# Fitting a helical minibinder to a nucleotidyltransferase

How can a small protein cover an oily patch while also satisfying the charges around it? This site on a nucleotidyltransferase from Phnomibacter presents phenylalanines and leucines alongside aspartates, serines and a glutamine. Nonpolar surfaces need a close fit, while polar groups that lose their water need new partners.

The target, possibly one domain of the full protein: MHPIIDNNKKAIIELCKQHGIASLCVFGSVLRNDFGPESDVDFLVSYVPDQSQLEKFDAFLSLKNNLEHLLKRDVDLLDAESIDNKYLRFFINQEKQLLYGEA

The starting binder, 94 residues long: MKSLADEIEELVEELLEGLSPSRKQMLRMVVEVLAEHVRSSPGDPEDVRALRRPLDRIREKWEKYEPRNKNNPSVDTTVESFFDNVERLIDRLA

Every structure here, and every gain, loss or lack of change, is computed rather than measured.

The binder's second helix runs across target F57 and F60, reaching target L78 at one end and Q53 at the other. Its third helix meets target D58 and L61. All mutations are in the binder, and each mutant is built on and compared with the current lead, initially the starting design.

## P21->F and E36->S

What happens with an aromatic ring near one end of the second helix and a small hydroxyl near the other?

Result: Predicted binding is weaker. In the lead, binder P21 rests on target L78 and L88, while binder E36 touches target S52 and Q53 and hydrogen-bonds to the Q53 backbone. Serine may be too short for that bond, but the mutant has no reliable pose to check.

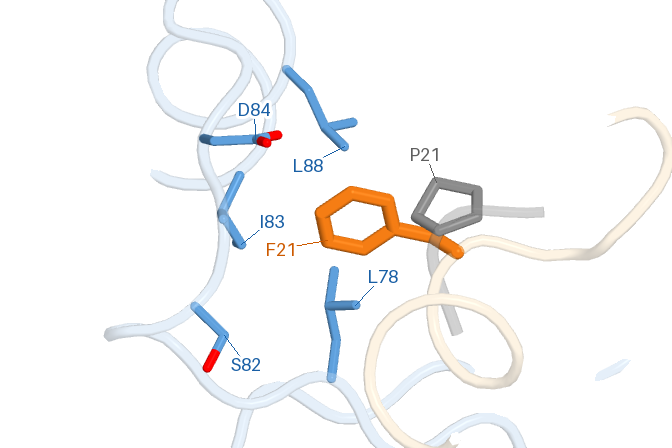
P21->F overlaid on the earlier pose near target L78 and L88, with the old side chain gray, the new one orange and target residues blue. In every panel, a dashed line is a polar contact in that particular model; the discussion ignores those that don't recur across predictions.

## P21->L and Y65->L

Can leucine stand in for both a proline and a tyrosine?

Result: The mutant scores below the lead. Leucine would seem to suit the target leucines beside binder P21, but it cannot copy the flat ring that binder Y65 lays against target L61, S62 and N65. The binding arrangement is uncertain, so either mutation could be responsible.

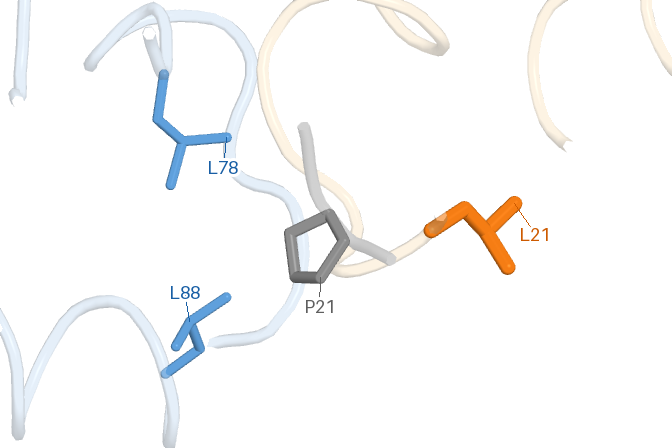
P21->L overlaid on the earlier pose beside target L78 and L88.

## R28->M and E32->P

How does the second helix respond to trading two charged residues for nonpolar ones?

Result: The pair is predicted to be harmful, and no dependable pose emerges. Methionine cannot form the salt bridge from binder R28 to target D84. Proline lacks a backbone NH and may distort the helix where binder E32 meets target Q53.

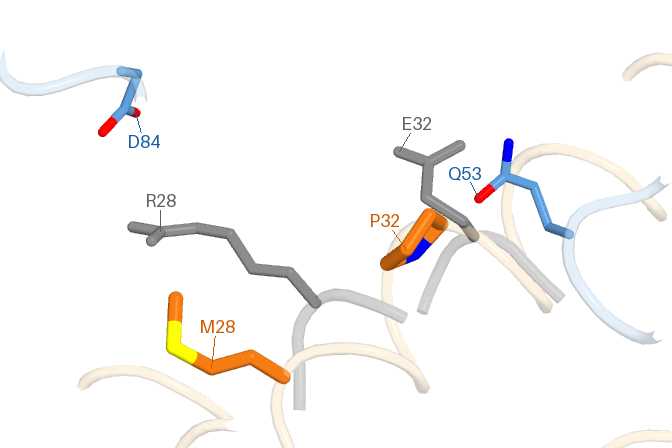
R28->M and E32->P with target D84 and Q53.

## P21->I and E36->R

What about a branched side chain at 21 and a charge reversal at 36?

Result: The modelled interaction gets much weaker. Isoleucine keeps the position facing target L78 and L88 nonpolar, but arginine cannot accept the hydrogen bond that glutamate probably takes from the target Q53 backbone. Without a trustworthy pose, this remains an inference.

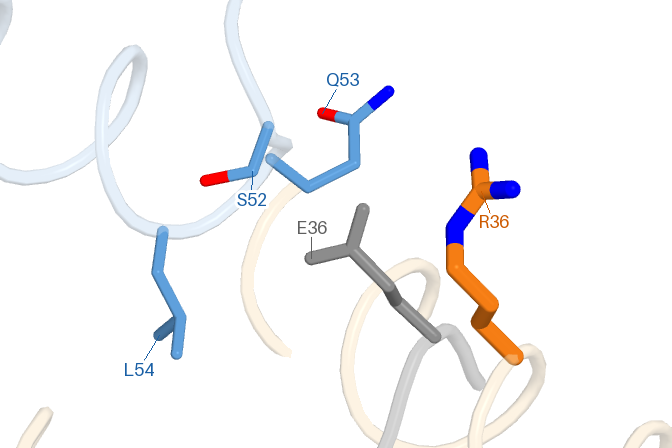
E36->R beside target S52, Q53 and L54.

## P21->D and E36->L

Suppose position 21 becomes acidic and position 36 nonpolar?

Result: This mutant scores below the lead and cannot be placed with confidence. Aspartate would bring a charge against target L78 and L88, while leucine offers no side-chain hydrogen bond to target Q53. Both are plausible mismatches.

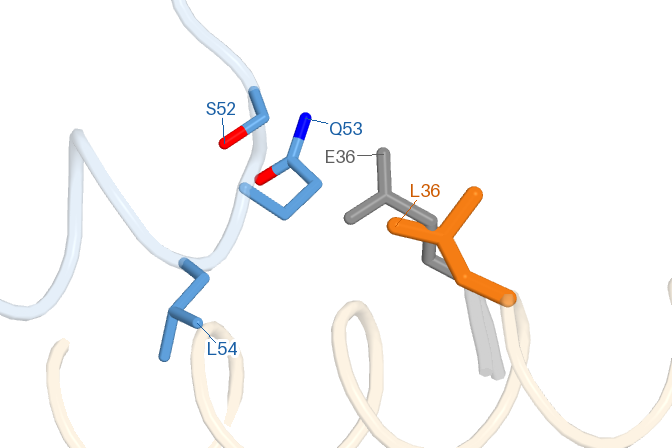
E36->L beside target S52, Q53 and L54.

## V30->L and Y65->L

Do leucines suit the positions facing target F57 and L61?

Result: Predicted binding weakens. Binder V30 already touches target F57, so a larger residue may crowd it, and replacing binder Y65 removes the ring lying on target L61. The pose is too uncertain to distinguish these explanations.

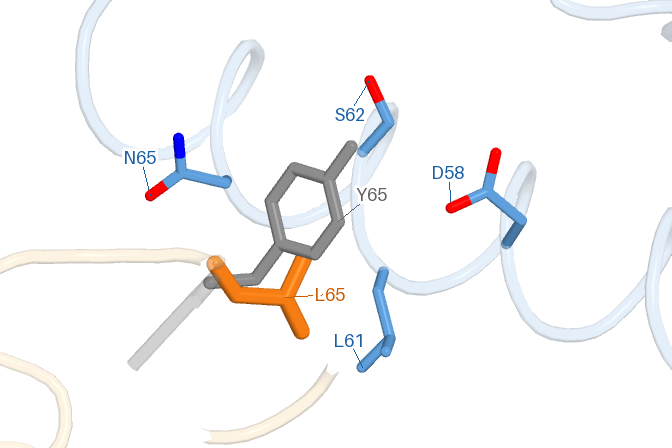
Y65->L overlaid on the earlier pose near target D58, L61, S62 and N65.

## V30->A and K70->R

What follows from shrinking position 30 and exchanging one basic loop residue for another?

Result: The pair is predicted to be helpful, and this mutant becomes the current lead. Binder A30 still touches target F57, while binder M26 adds contact with target L61 and binder M29 with target Y47. However, binder P21 leaves target L88, and binder R23 approaches the like-charged target K64.

Alanine may let the helix settle more closely. Position 70 has no stable target contact before or after, though an indirect contribution is possible.

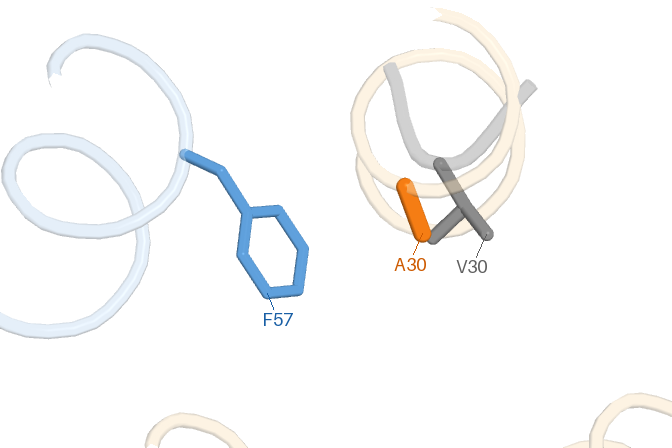
V30->A against target F57.

## R57->F and K61->R

Can the third helix take an aromatic residue and a bulkier positive group?

Result: The mutant scores far below the lead, with no convincing pose. In the lead, binder R57 lies against target L54, and binder K61 touches target F57 and forms a salt bridge with target D58. Arginine preserves the charge at 61, so shape or the change at 57 may be the difficulty.

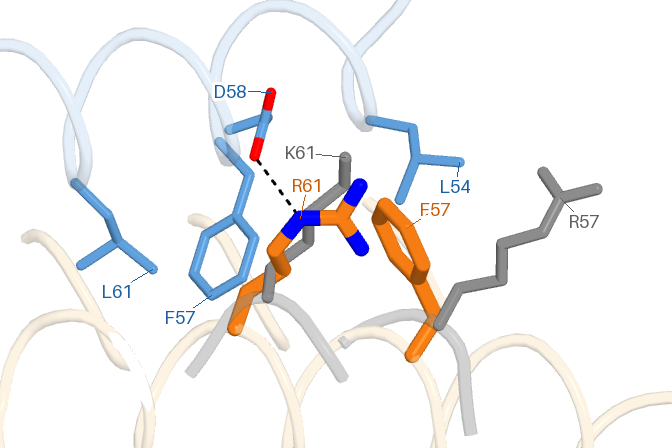
R57->F and K61->R near target L54, F57, D58 and L61.

## Q25->L and M29->L

How does the middle of the interface respond to two leucines?

Result: Predicted binding is much weaker, and the placement is unreliable. Leucine cannot reproduce the hydrogen bond from binder Q25 to the target D79 backbone. It may also fit less well than flexible binder M29 among target Y47, K56, F57 and F60.

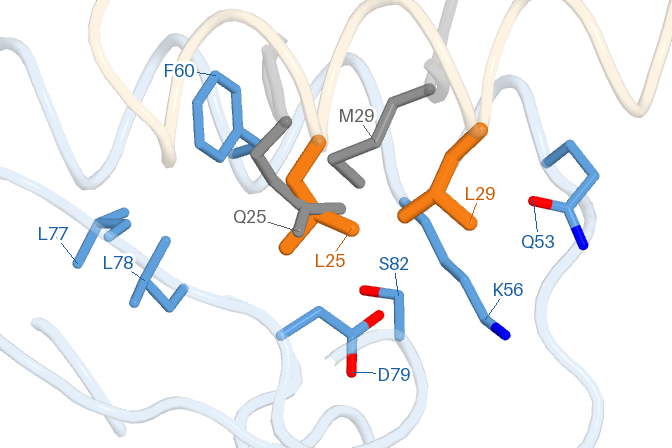
Q25->L and M29->L overlaid on the earlier pose near target K56, F60, L78 and D79.

## M26->K and E36->L

What if a methionine gives way to a charge, and a glutamate to a hydrocarbon?

Result: This combination is predicted to be very harmful. Binder M26 sits against target F57, F60 and L61, where a lysine would probably be costly to bury. Leucine at 36 also gives up the hydrogen bond to target Q53. No reliable pose shows which matters more.

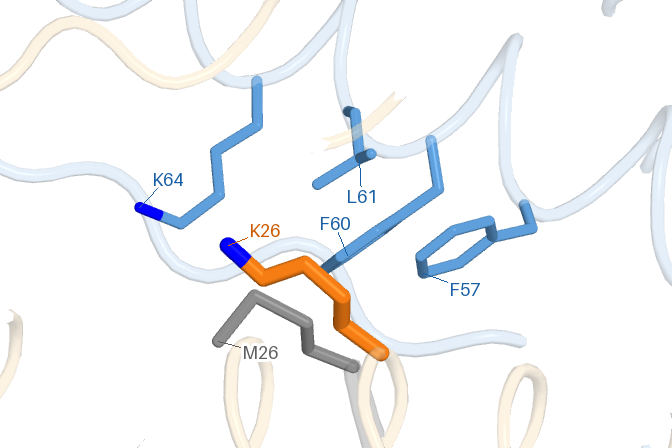
M26->K near target F57, F60, L61 and K64.

## R23->H and E36->K

What is the effect of removing a positive charge at 23 and adding one at 36?

Result: The modelled interaction gets weaker. Binder H23 only grazes target K64, presumably easing repulsion. But binder K36 keeps no lasting target contact, so the bond to target Q53 is gone, and binder E66 moves near the like-charged target E68. These costs may outweigh the relief.

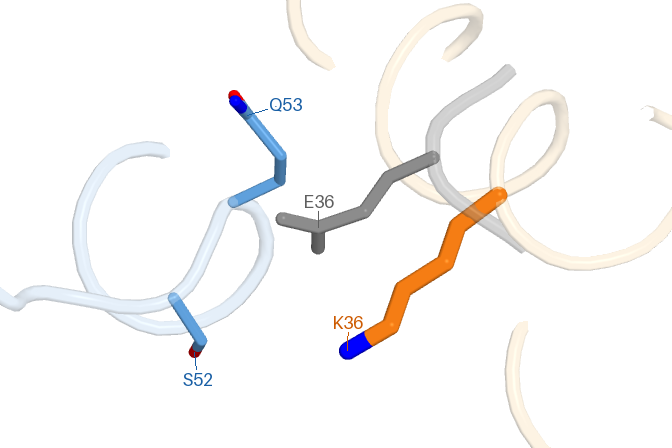
E36->K beside target S52 and Q53.

## S20->L and S22->G

Does the start of the second helix accommodate a loop leucine and a glycine?

Result: The mutant scores below the lead. Binder position 20 has no persistent target contact with either residue. Binder S22 rests on target D76, whereas glycine only brushes target F60, D76 and L78. The lost contact or a floppier helix could explain the decline.

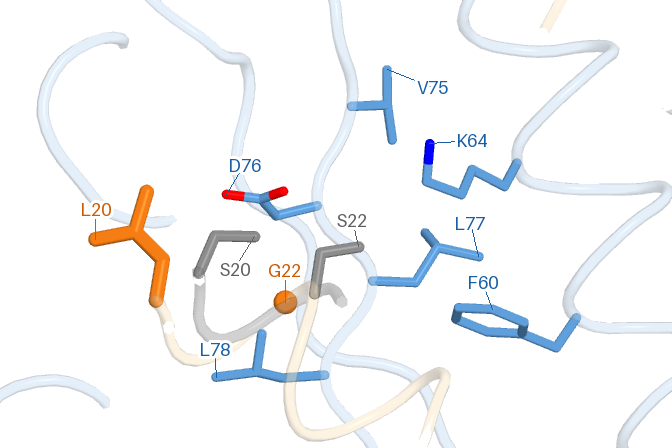
S20->L and S22->G near target F60, D76 and L78.

## R23->I and E36->R

What happens when arginine leaves position 23 and appears at 36?

Result: Predicted binding is much weaker, and the pose is unresolved. Isoleucine removes the positive charge near target K64, but arginine replaces the glutamate that bonds to target Q53. The other mutant carrying E36->R also falls sharply, which casts suspicion on that mutation without isolating it.

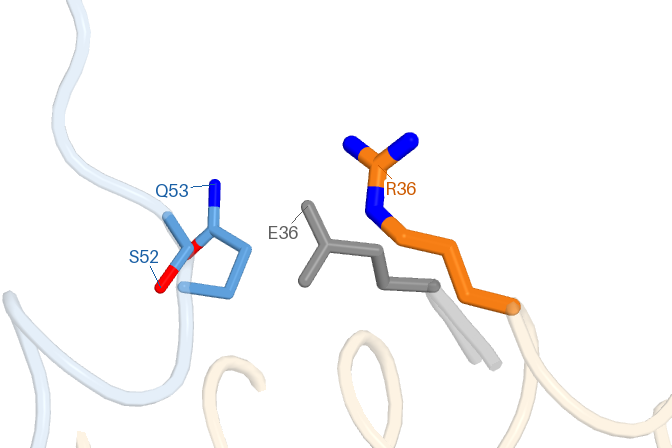
E36->R beside target S52 and Q53.

## Q25->K and W62->T

How do a lysine near target D79 and a smaller residue at 62 fare?

Result: Together they are predicted to be harmful. Binder K25 forms no salt bridge, loses the hydrogen bond to the target D79 backbone and only skims target F60, L77 and D79. Binder position 62 contacts the target lightly with either residue.

Binder V33 gains target F57 and binder R23 leaves target K64, but binder P21 and S22 lose target L78 and D76, suggesting that this end of the helix loosens.

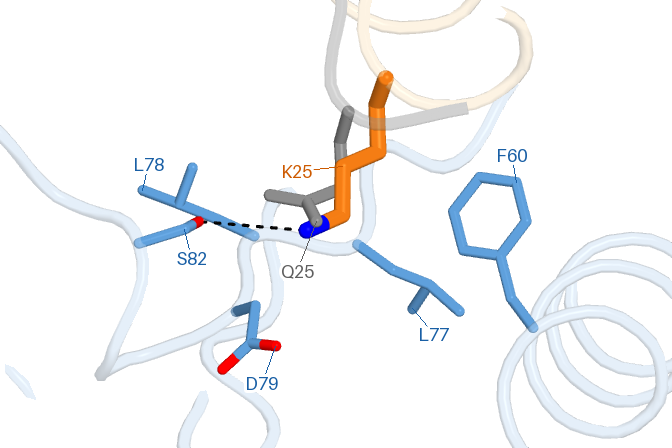
Q25->K near target F60, L77, L78 and D79.

## R23->L and Q25->S

What about a nonpolar residue at 23 and a short polar one at 25?

Result: The modelled interaction gets much stronger, and both mutations join the current lead. Binder S25 keeps the hydrogen bond to the target D79 backbone, adds one to target S82 and touches target L78. Binder S22 now hydrogen-bonds to target D76, binder R28 contacts target S82, and binder P21 shifts from target L78 to L88.

Binder L23 has no lasting target contact, but the like-charge pairing with target K64 disappears. That may help, although histidine and isoleucine here do not rescue mutants altered at 36. Serine's bonds offer a plausible explanation, but neither mutation is tested alone.

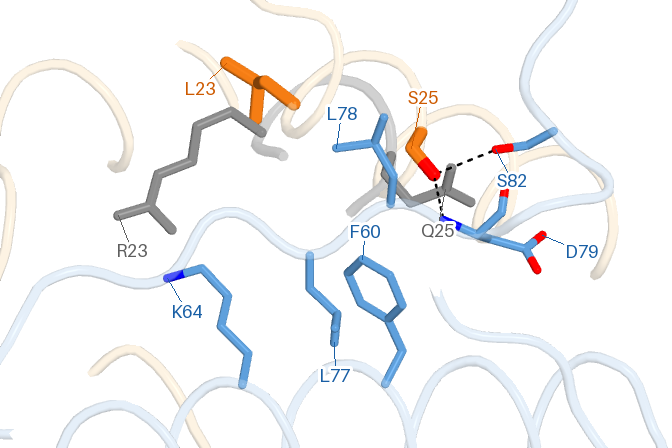
R23->L and Q25->S near target K64, L78, D79 and S82.

## M29->L and Y65->F

Are two conservative substitutions interchangeable with the originals?

Result: The mutant scores far below the lead. Binder L29 keeps target K56, F57 and F60 but no longer reaches target Y47 or D79. In the lead, binder Y65 now hydrogen-bonds to target D58; phenylalanine lacks the hydroxyl and lies against target L61, K64 and N65 instead. Binder S22 also trades its bond to target D76 for one to the target L77 backbone.

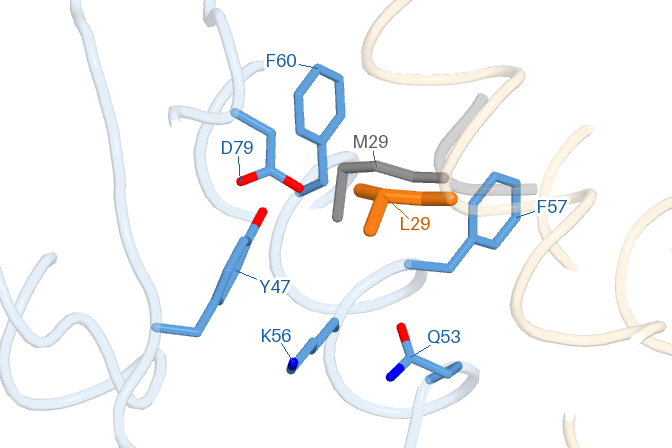
M29->L among target Y47, K56, F57, F60 and D79.

## E36->D and Y65->F

What if the acid at 36 is shortened and the ring at 65 loses its hydroxyl?

Result: Predicted binding is much weaker. Binder D36 still touches target Q53 but makes no backbone hydrogen bond, suggesting that reach matters as well as charge. Binder F65 again lacks the bond to target D58, and binder S22 and S25 lose their bonds to target D76 and S82.

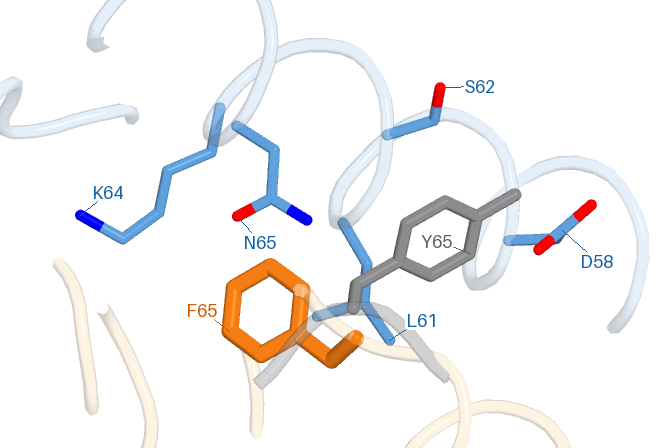
Y65->F near target D58, L61, S62, K64 and N65.

## A30->G and E36->K

How does an even smaller residue at 30 combine with lysine at 36?

Result: The pair is predicted to be very harmful, leaving no credible pose. Glycine removes the methyl group facing target F57 and may destabilize the helix. Lysine, as before, seems a poor substitute for the glutamate bonded to target Q53.

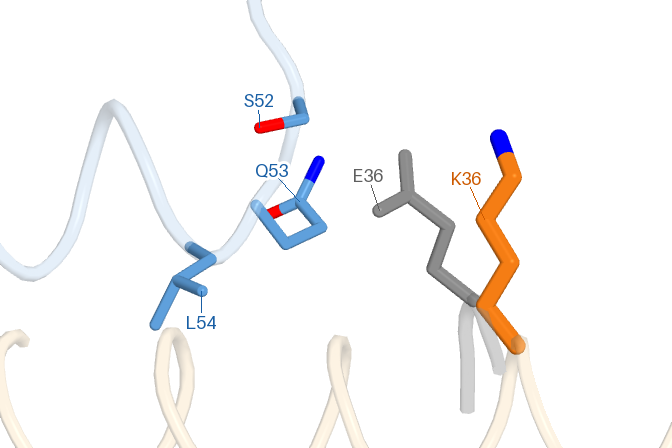
E36->K beside target S52, Q53 and L54.

## P21->R and Y65->F

What does an arginine near the target's aspartates do alongside phenylalanine at 65?

Result: The modelled interaction gets much weaker. Binder R21 forms salt bridges with target D42 and D76 and touches target F27, L78 and L88. Yet binder F65 loses the bond to target D58, and binder S25 its bond to target S82. Every Y65->F mutant falls sharply, which suggests that the hydroxyl matters, though each carries a second mutation.

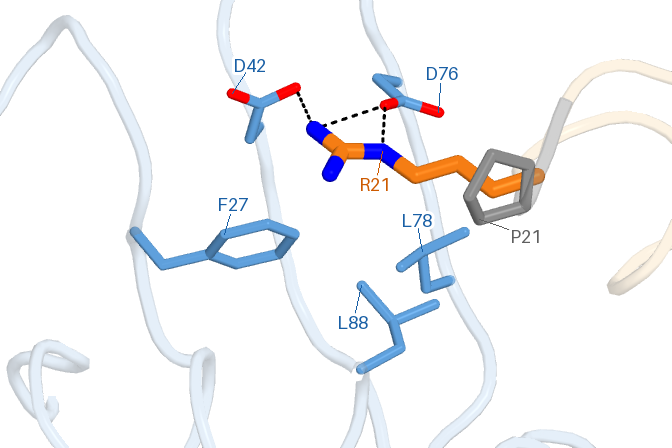
P21->R among target F27, D42, D76, L78 and L88.

## What this target wants from a binder

The best design carries R23->L, Q25->S, V30->A and K70->R. It scores far above the start, and its interface is predicted with confidence.

Its sequence: MKSLADEIEELVEELLEGLSPSLKSMLRMAVEVLAEHVRSSPGDPEDVRALRRPLDRIREKWEKYEPRNRNNPSVDTTVESFFDNVERLIDRLA

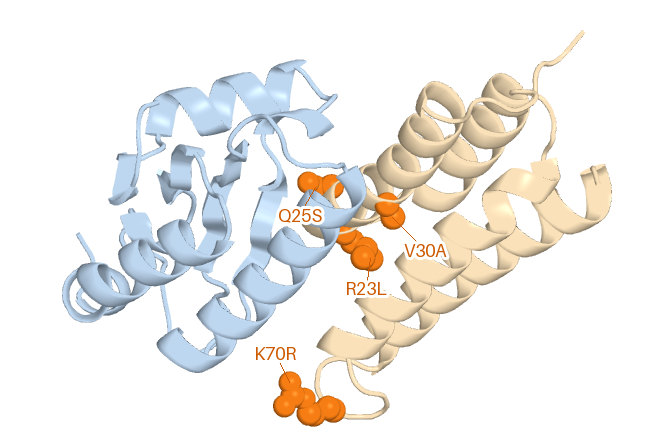
The final complex, with the target pale blue, the binder pale orange and side chains that differ from the start as orange spheres.

The predictions favor a nonpolar center: flexible methionines at binder 26 and 29 over the target's aromatic patch, with a small alanine at 30 against target F57. Binder V33, I58 and W62 extend this surface, and binder P21 rests on target L88.

Around that center, they favor polar groups of suitable length. Binder S22 bonds to target D76, binder S25 to target D79 and S82, binder E36 to the target Q53 backbone, and binder Y65 to target D58. Binder R28 and K61 form salt bridges with target D84 and D58, and the favored design leaves binder position 23 uncharged beside target K64.

Because mutations come in pairs, individual preferences remain inferences. With that limit, the predictions argue against charge in the nonpolar center, proline or glycine within the second helix, and replacing binder P21, M29, E36 or Y65, even with a close chemical relative.